Student: The target is dephospho-CoA kinase from a Deltaproteobacteria bacterium: MGLKKGKHLLVGITGGIATGKSVVAEMLREMGAFIIDSDLVSRRVVEPEKPAWKEILAYFGEGVLLEDRSLNRRVLSEMVFSDPEKRKRLEEYTHPRIREEILREIHHHLLKDSEAIIAVIVPLLFEVHWESLFHRTLLVYAPKEIQLQRLMVRDRISRERALQIIDSQMPIEEKKLYADFIIDNSRSVEETRGQVEKVWKILQEIREELRARTI

The starting design is a 92-residue minibinder: MSEPEKEVEKLIDSIYKELEKEGKLDEENILWEFQRNLFYVLFLFGEESERTAYFLKKFRELRKKYPNVPVPFGFPSRTPEEGEEFIKKLWS

Predicted complex (target, then binder):
Amino acid sequence: MGLKKGKHLLVGITGGIATGKSVVAEMLREMGAFIIDSDLVSRRVVEPEKPAWKEILAYFGEGVLLEDRSLNRRVLSEMVFSDPEKRKRLEEYTHPRIREEILREIHHHLLKDSEAIIAVIVPLLFEVHWESLFHRTLLVYAPKEIQLQRLMVRDRISRERALQIIDSQMPIEEKKLYADFIIDNSRSVEETRGQVEKVWKILQEIREELRARTI
Amino acid sequence: MSEPEKEVEKLIDSIYKELEKEGKLDEENILWEFQRNLFYVLFLFGEESERTAYFLKKFRELRKKYPNVPVPFGFPSRTPEEGEEFIKKLWS
């Protein structure tokens, strides 16, 4: 089954540190897109009482749980970072389920609307070269200085530590070269929405073109 | 070296030791293991953590050192072959 075949459009949304991917994704949802956030999926598959959570608990013991019984990721990392067998077990319990859940959500939306525009939020999309998984890619952009100011305020960290985090990724200006669409989210919400509205119209036109090809 | 960096160095050391043990210590396998473990670090700490940043910095340094070595295109998977099969299913 090919996820790029059919009458629907699959869009990859990415950005940089603190560029506001969720703000743009919400605007697209309001306009009619179905949003799949891969980070939220990864958290949902390991919620208490889910199959992966049960396997993790059975293998690693109750010491890996917080008081609310969600996973203590710091404790997990301490147990697995230097232990390849434990790391392999954790991956076996989690990665296939994350992958399956993303596919299941895509198929669920396609069952409801075979012509859906589905946007998947993917961290580090360009760093891992996942462009070809999607019909189109969309970059949520902000200049580096805006990223820095937002990250410093949000996380209450020094400029030096914020720069280390931002500079670990591909420079945001380089990401602009790879993306099919760019939404500048460094100004007002209204200016961002205006850009999203224009891109939304183009996405609908691209979907119409893909439909014509499959007829 | 900060505590986040010390933890990630344990992971990096584990990657190299495991590849050496298996007789697979070459640039293609190293790059694949870093990409695979990047998704693992993302799962544990998210995109914007210091741990992810340090690991990603090290991964990108390797990519620059070996710019002509292709990294297998893969979804989070245990082997390049599993990732490749998944990609074929997506595109077929």
């Amino acid at each position: 089954m090919g996820l790029k075949k059919g009458k629907h459009l699959l869009v990859g949304i990415t950005g940089g540190i603190a560029t506001g991917k969720s703000v743009v994704a919400e605007m697209l949802r309001e306009m009619g897109a179905f949003i799949i956030d891969s980070d939220l999926v990864s958290r949902r598959v390991v919620e208490p009482e889910k199959p992966a959570w049960k396997e993790i608990l059975a293998y690693f013991g109750e010491g890996v749980l917080l008081e609310d019984r969600s996973l203590n990721r710091r404790v997990l990392s301490e147990m697995v970072f230097s232990d390849p067998e434990k790391r392999k077990r954790l991956e076996e319990y989690t990665h296939p389920r994350i992958r399956e859940e993303i596919l299941r959500e895509i198929h669920h939306h396609l069952l409801k609307d075979s012509e859906a525009i589905i946007a998947v939020i993917v961290p580090l999309l360009f760093e891992v070269h996942w462009e070809s998984l999607f019909h189109r890619t969309l970059l949520v952009y902000a200049p580096k200085e805006i990223q820095l100011q937002r990250l410093m305020v949000r996380d209450r960290i020094s400029r030096e530590r914020a720069l280390q985090i931002i500079d670990s990724q591909m420079p945001i200006e380089e990401k602009k070269l790879y993306a099919d669409f760019i939404i500048d989210n460094s100004r007002s919400v209204e200016e961002t929405r205006g850009q999203v509205e224009k891109v939304w119209k183009i996405l609908q036109e691209i979907r119409e073109e893909l439909r014509a090809r499959t007829i | 070296m900060s505590e986040p960096e010390k933890e990630v160095e344990k992971l990096i050391d584990s990657i190299y030791k495991e590849l050496e043990k298996e007789g697979k210590l070459d640039e293609e396998n190293i790059l694949w293991e870093f990409q695979r473990n990047l998704f693992y670090v993302l799962f544990l700490f998210g995109e914007e953590s210091e741990r992810t940043a340090y690991f990603l910095k090290k991964f990108r340094e390797l990519r620059k050192k070996y710019p002509n070595v292709p990294v297998p295109f893969g979804f989070p998977s245990r082997t390049p072959e599993e990732g490749e099969e998944f990609i074929k299913k997506l595109w077929s």

Where does it sit?

Tutor: Binder helix 2 lies against the target's F81, I98, L124 and W130, with helices 1, 3 and 4 and two loops making contacts around it. Charged target residues, including R87, E91, R99 and R154, also line the site. All structures and changes in binding here are computed predictions, unconfirmed by measurement. Each binder mutant is compared with the reference, the best design so far.

Student: Is binding gained or reduced with F59Y?

Tutor: Neither; predicted binding is about unchanged. F59, in helix 3, has no steady partner, and tyrosine only grazes target E127. The starting design remains the reference.

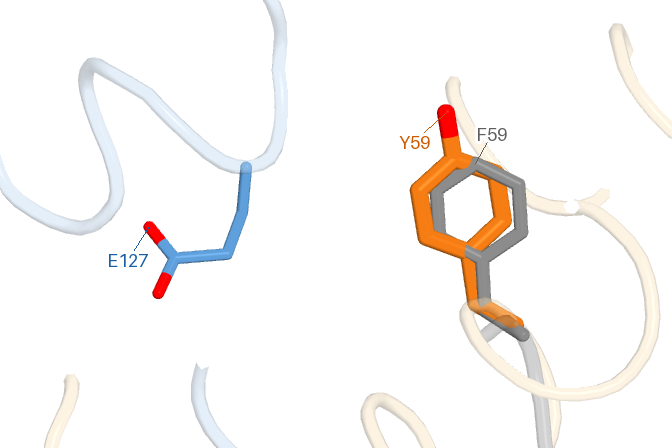
F59Y beside target E127, with the old side chain gray, the new one orange and target residues blue. Dashes in these pictures mark polar contacts in a single prediction; the description keeps to bonds found in a majority of the models.

Student: Are F45V, A53S and R78Y together harmful or helpful to the complex?

Tutor: Harmful, in the prediction. S53 gains a hydrogen bond to the backbone of target I165, and Y78 trades a salt bridge with target E92 for a hydrogen bond to target R99. But valine hardly reaches target S77 and F81, which F45 covers from helix 2. That lost packing may outweigh the new bonds, though the mutations aren't separated.

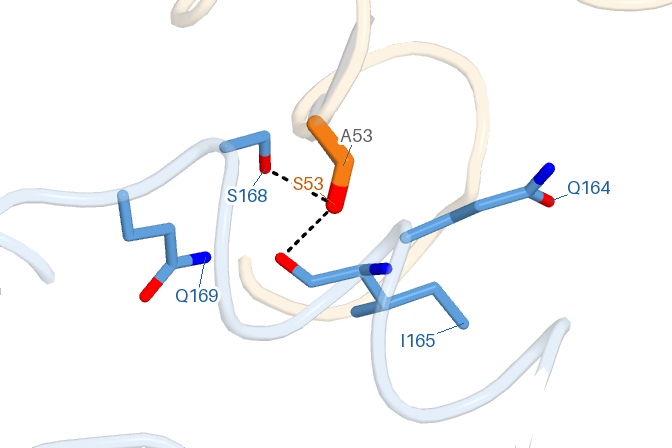
A53S with target Q164, I165, S168 and Q169.

Student: Do R36L, F45Y and F75R weaken or strengthen binding?

Tutor: They weaken predicted binding greatly. Y45 keeps its packing and adds a hydrogen bond to target S77. However, L36 cannot form the salt bridge to target E91, and loop residue 75 loses target R99 and W130. Either loss could matter.

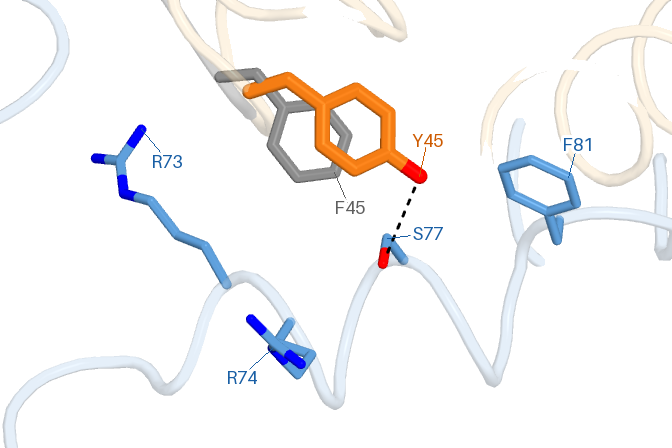
F45Y with target R73, R74, S77 and F81.

Student: Is binding gained or reduced with F75Q alone?

Tutor: Reduced, as modelled. The phenyl ring rests against target R99 and W130, whereas glutamine finds no lasting contact. Since arginine also loses these partners, the spot seems to suit a hydrophobic ring.

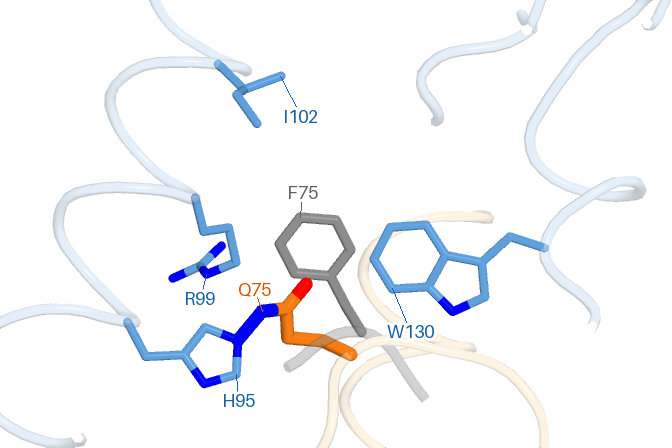
F75Q with target H95, R99, I102 and W130.

Student: Do E7T, S14R and F86Y harm or help?

Tutor: They are predicted to harm. In helix 1, T7 touches target F81 but gives up a salt bridge to target R74, while R14 meets target P84 and loses serine's hydrogen bond to target R87. In helix 4, Y86 keeps target R99 but loses L103. No single mutation can be blamed.

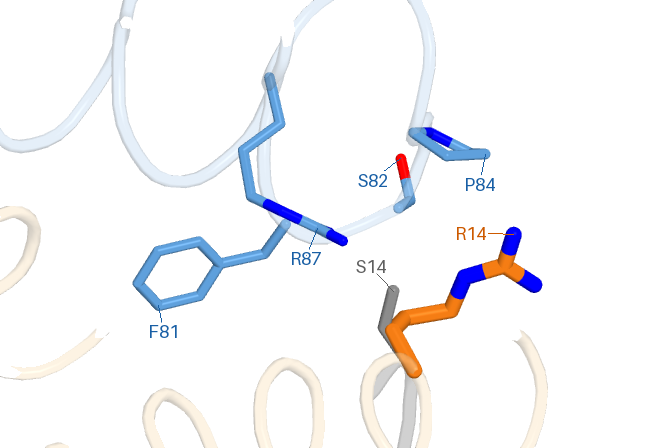
S14R with target F81, S82, P84 and R87.

Student: Does E48D weaken or strengthen binding?

Tutor: Neither; computed binding is steady. The shorter acid in this loop loses a hydrogen bond to the backbone of target A18, yet still touches target I17 and pairs with R154. Keeping the charge may be enough.

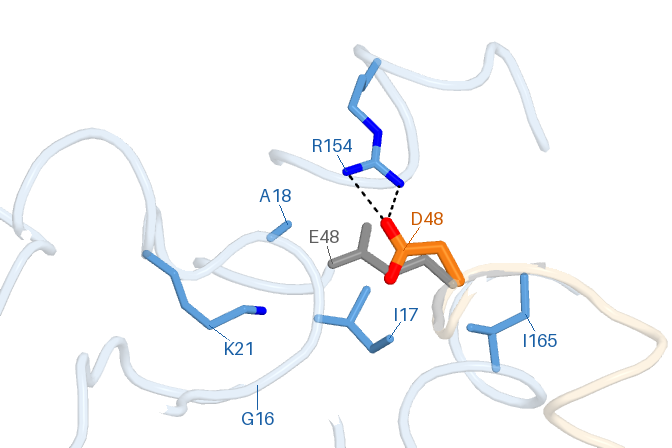
E48D with target residues including I17, A18 and R154.

Student: Is binding gained or reduced with P76A?

Tutor: Gained, by prediction, so this becomes the reference. Alanine keeps the loop's contact with target H95 and its backbone hydrogen bond to target R99, and adds target I98. Binder F39 also moves from target W130 to H95 and I98. Removing proline's rigid ring may let the loop and its neighbors settle more closely.

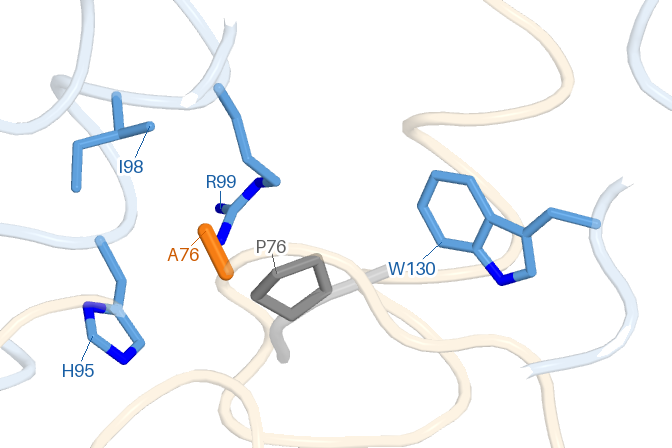
P76A with target H95, I98, R99 and W130.

Student: On that reference, are L56N, A76L and R78H harmful or helpful?

Tutor: The expected effect is harmful. N56, in helix 3, hydrogen-bonds to the backbone of target S168 but loses leucine's packing against target L124 and Q169. H78 only brushes target E91, where arginine lay against it. L76 adds packing on target R99, yet binder F39 leaves target H95 and I98, perhaps crowded out.

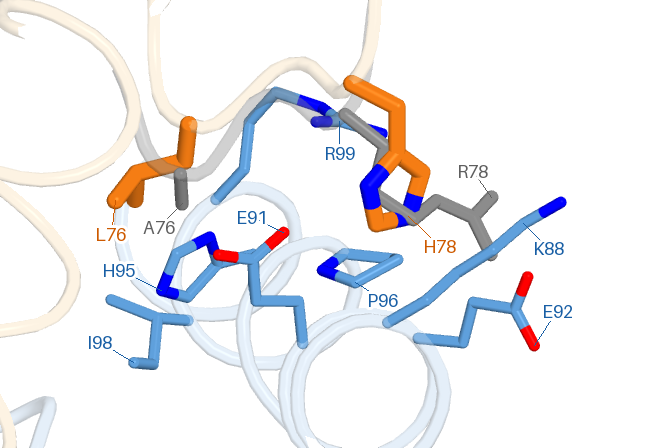
A76L and R78H with target residues including K88, E91, H95, I98 and R99.

Student: Do L11F, L42M and R78I weaken or strengthen binding?

Tutor: Neither; modelled binding holds steady. Each keeps its predecessor's packing on the target: F11 with F81 and R87, M42 with P123 and L124, and I78 with E91. These nonpolar replacements seem tolerated, but aren't carried forward.

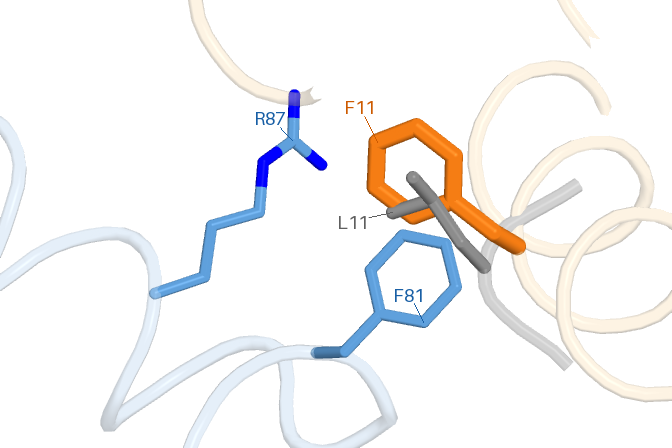
L11F with target F81 and R87.

Student: With P76A in place, is binding gained or reduced by F59Y?

Tutor: Neither; the prediction is again about unchanged. Phenylalanine has no stable contact and tyrosine just skims target E127, so the added hydroxyl apparently offers little.

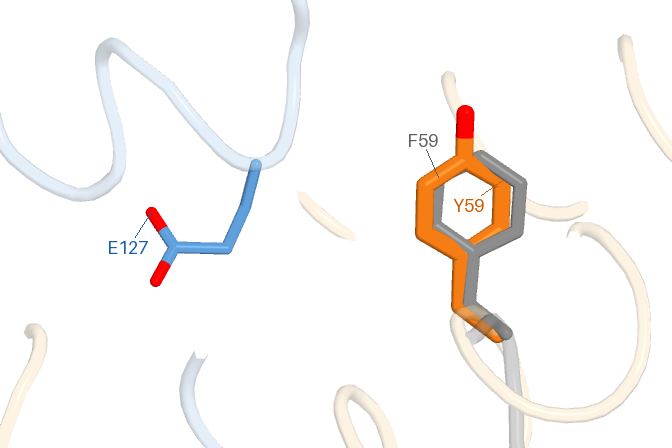
F59Y with target E127.

Student: Is L42M by itself harmful or helpful?

Tutor: Neither; it is predicted to be roughly neutral. Methionine lies against target P123 and L124 from helix 2, as leucine does, suggesting that either hydrophobic chain fills the space.

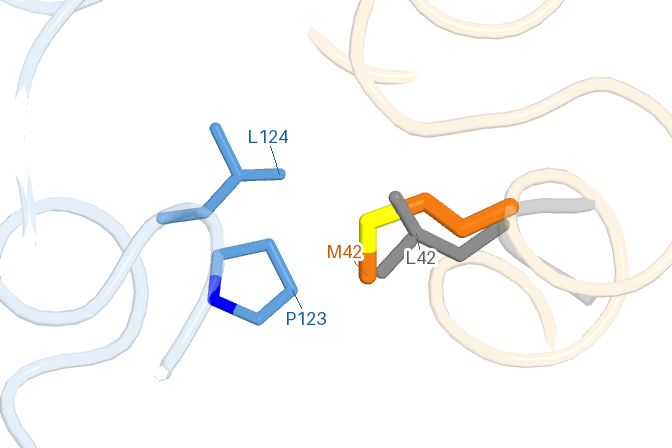
L42M with target P123 and L124.

Student: Do E18T, E48K and E82K weaken or strengthen binding?

Tutor: They weaken computed binding sharply, and the binder shifts on the target. K48 puts a positive charge beside target R154 in place of a salt bridge. K82, in helix 4, loses the salt bridge to target R99, and T18 nearly loses target P84. Reversing charges opposite arginines is a plausible cause, though neither reversal is isolated.

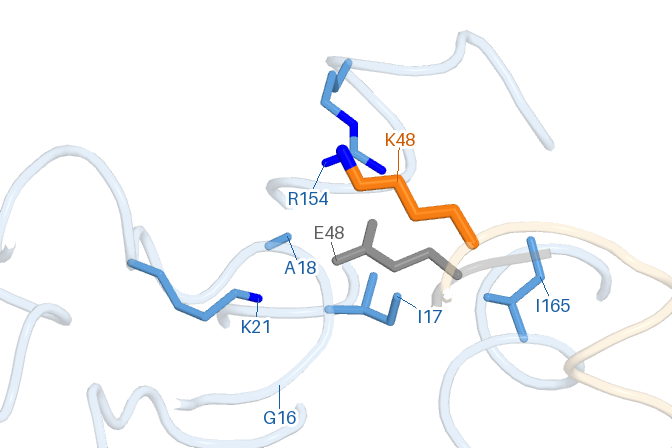
E48K with target residues including I17, A18, K21 and R154.

Student: Is binding gained or reduced with Y40L, E48D and F73A?

Tutor: Gained, as predicted, and all three join P76A in the reference. In helix 2, L40 keeps target R87 and L90 but gives up tyrosine's contacts with target V80, F81 and E91. D48 retains the salt bridge to target R154, though near target D155. Loop residue A73 replaces ring packing on target W130 with a backbone hydrogen bond, and binder Q35 and L38 gain contacts with target V128.

Smaller side chains may allow a closer fit. E48D alone is neutral in the starting design, which hints at the other two without settling the credit.

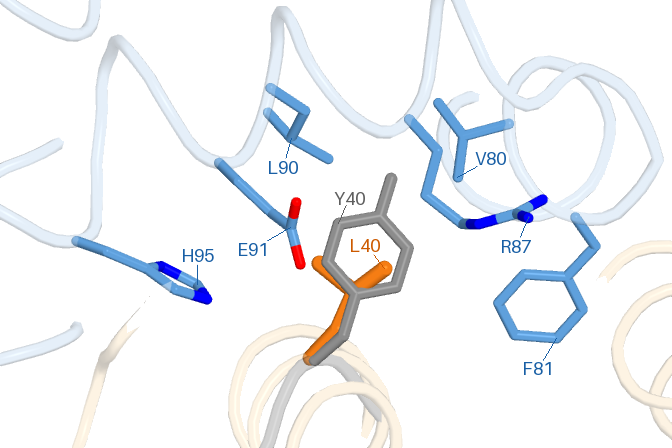
Y40L with target V80, F81, R87, L90, E91 and H95.

Student: Are L44V, E50M and F86D harmful or helpful?

Tutor: Very harmful, according to the prediction. L44, in helix 2, spans target R73, L76, S77 and F81; valine reaches only R73. M50 exchanges a salt bridge to target R161 for packing. D86 gains a salt bridge to target R99 but loses the ring's contacts with target I102 and L103. Lost hydrophobic coverage probably contributes.

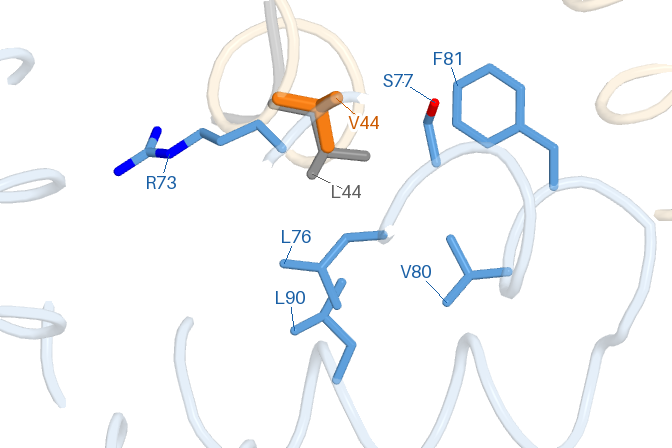
L44V with target R73, L76, S77, V80, F81 and L90.

Student: Does L11R weaken or strengthen binding?

Tutor: It weakens predicted binding greatly. Leucine nestles against target F81 and R87 from helix 1. Arginine loses that packing and brings its positive charge near the same R87. With phenylalanine tolerated in an earlier mutant, this position appears to need a nonpolar side chain.

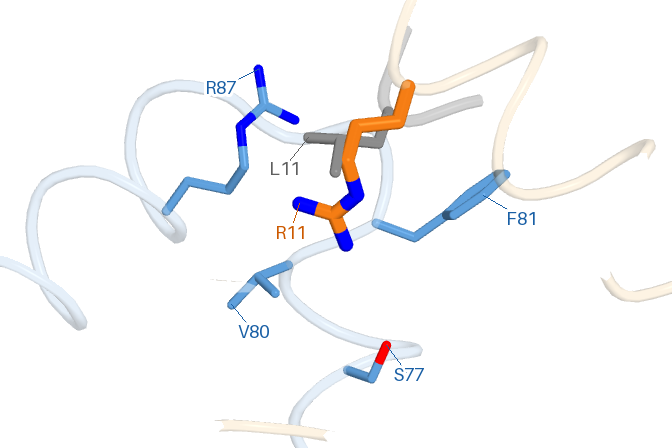
L11R with target S77, V80, F81 and R87.

Student: Is binding gained or reduced with A73E?

Tutor: Reduced, in the model. Alanine's backbone hydrogen bond to target W130 disappears, and glutamate finds no steady partner. A charged group may prefer water to this aromatic surface and draw the loop away.

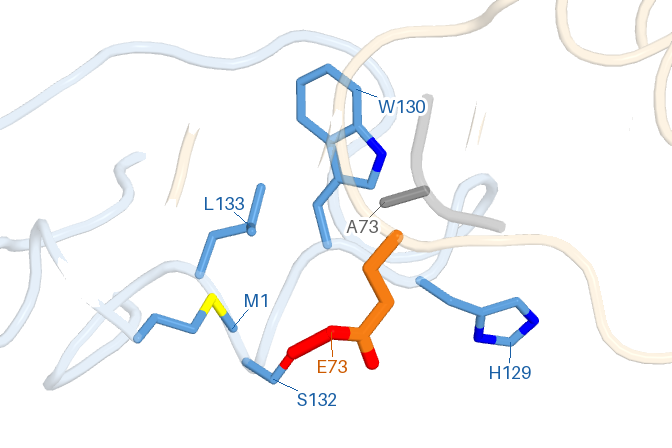
A73E with target residues including H129, W130, S132 and L133.

Student: Is N37D harmful or helpful?

Tutor: Harmful, as computed. N37, in helix 2, scarcely meets target R87. Aspartate forms a salt bridge with it but also sits near target E91. That repulsion, plus the cost of shielding a charge from water, may outweigh the new pair.

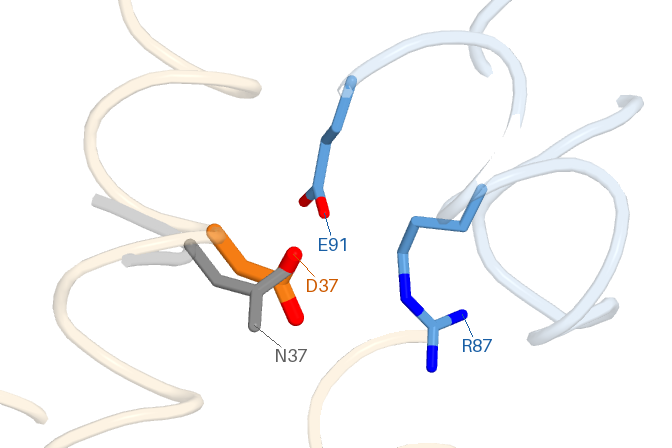
N37D with target R87 and E91.

Student: Does the binder's L90F weaken or strengthen binding?

Tutor: It is expected to weaken binding greatly. This helix 4 leucine fits against target L103 and L133 and makes a backbone hydrogen bond to target H8. Phenylalanine keeps none of these, perhaps because its broad, rigid ring doesn't fit.

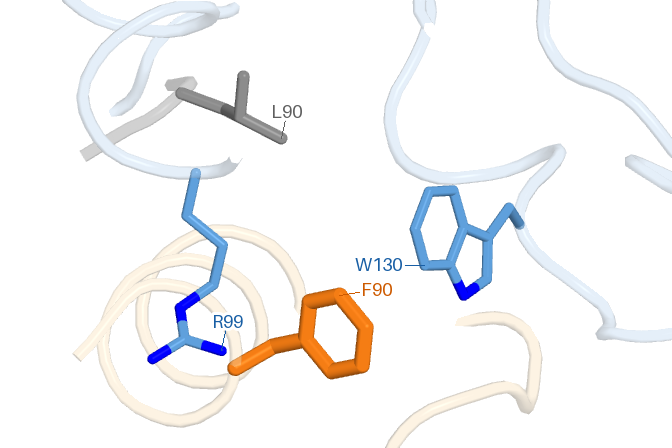
L90F, with the old binder laid onto the new pose, and target R99 and W130.

Student: Which design is best overall?

Tutor: The one carrying Y40L, E48D, F73A and P76A, predicted to bind far better than the start, with a confidently modelled interface: MSEPEKEVEKLIDSIYKELEKEGKLDEENILWEFQRNLFLVLFLFGEDSERTAYFLKKFRELRKKYPNVPVPAGFASRTPEEGEEFIKKLWS

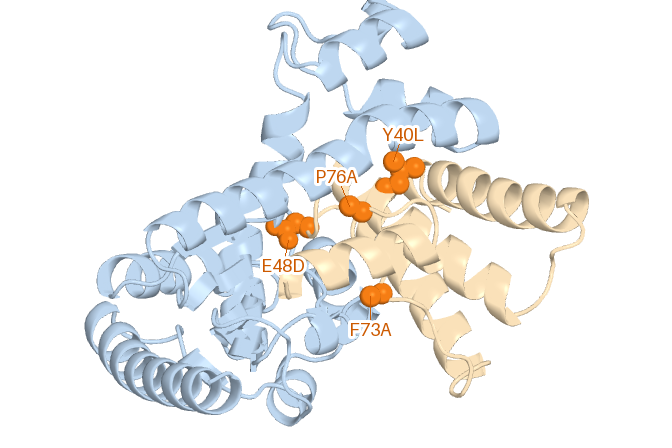
The final complex, with the target pale blue, the binder pale orange and side chains that differ from the start as orange spheres.

Student: What does this target want from a binder?

Tutor: The predictions favor well-fitted hydrophobic side chains. Single mutations make the clearest case for a nonpolar binder residue 11 against target F81 and R87, phenylalanine at 75 beside target W130, and leucine at 90 against target L103 and L133. Combined mutants suggest keeping binder L44, F45, L56 and F86 too, while binder F39 and F43, never varied, cover target I98.

They also favor alanine at binder 76 and, as a combination, leucine at 40 with alanine at 73. Binder acids at 48, 50 and 82 complement target R154, R161 and R99, and either acid serves at 48.

They argue against arginine at binder 11, acids at 37 or 73, polar replacements at 75, phenylalanine at 90 and, less directly, lysines facing the target's arginines. A new hydrogen bond or salt bridge appears a poor trade here when it costs snug packing or brings like charges together.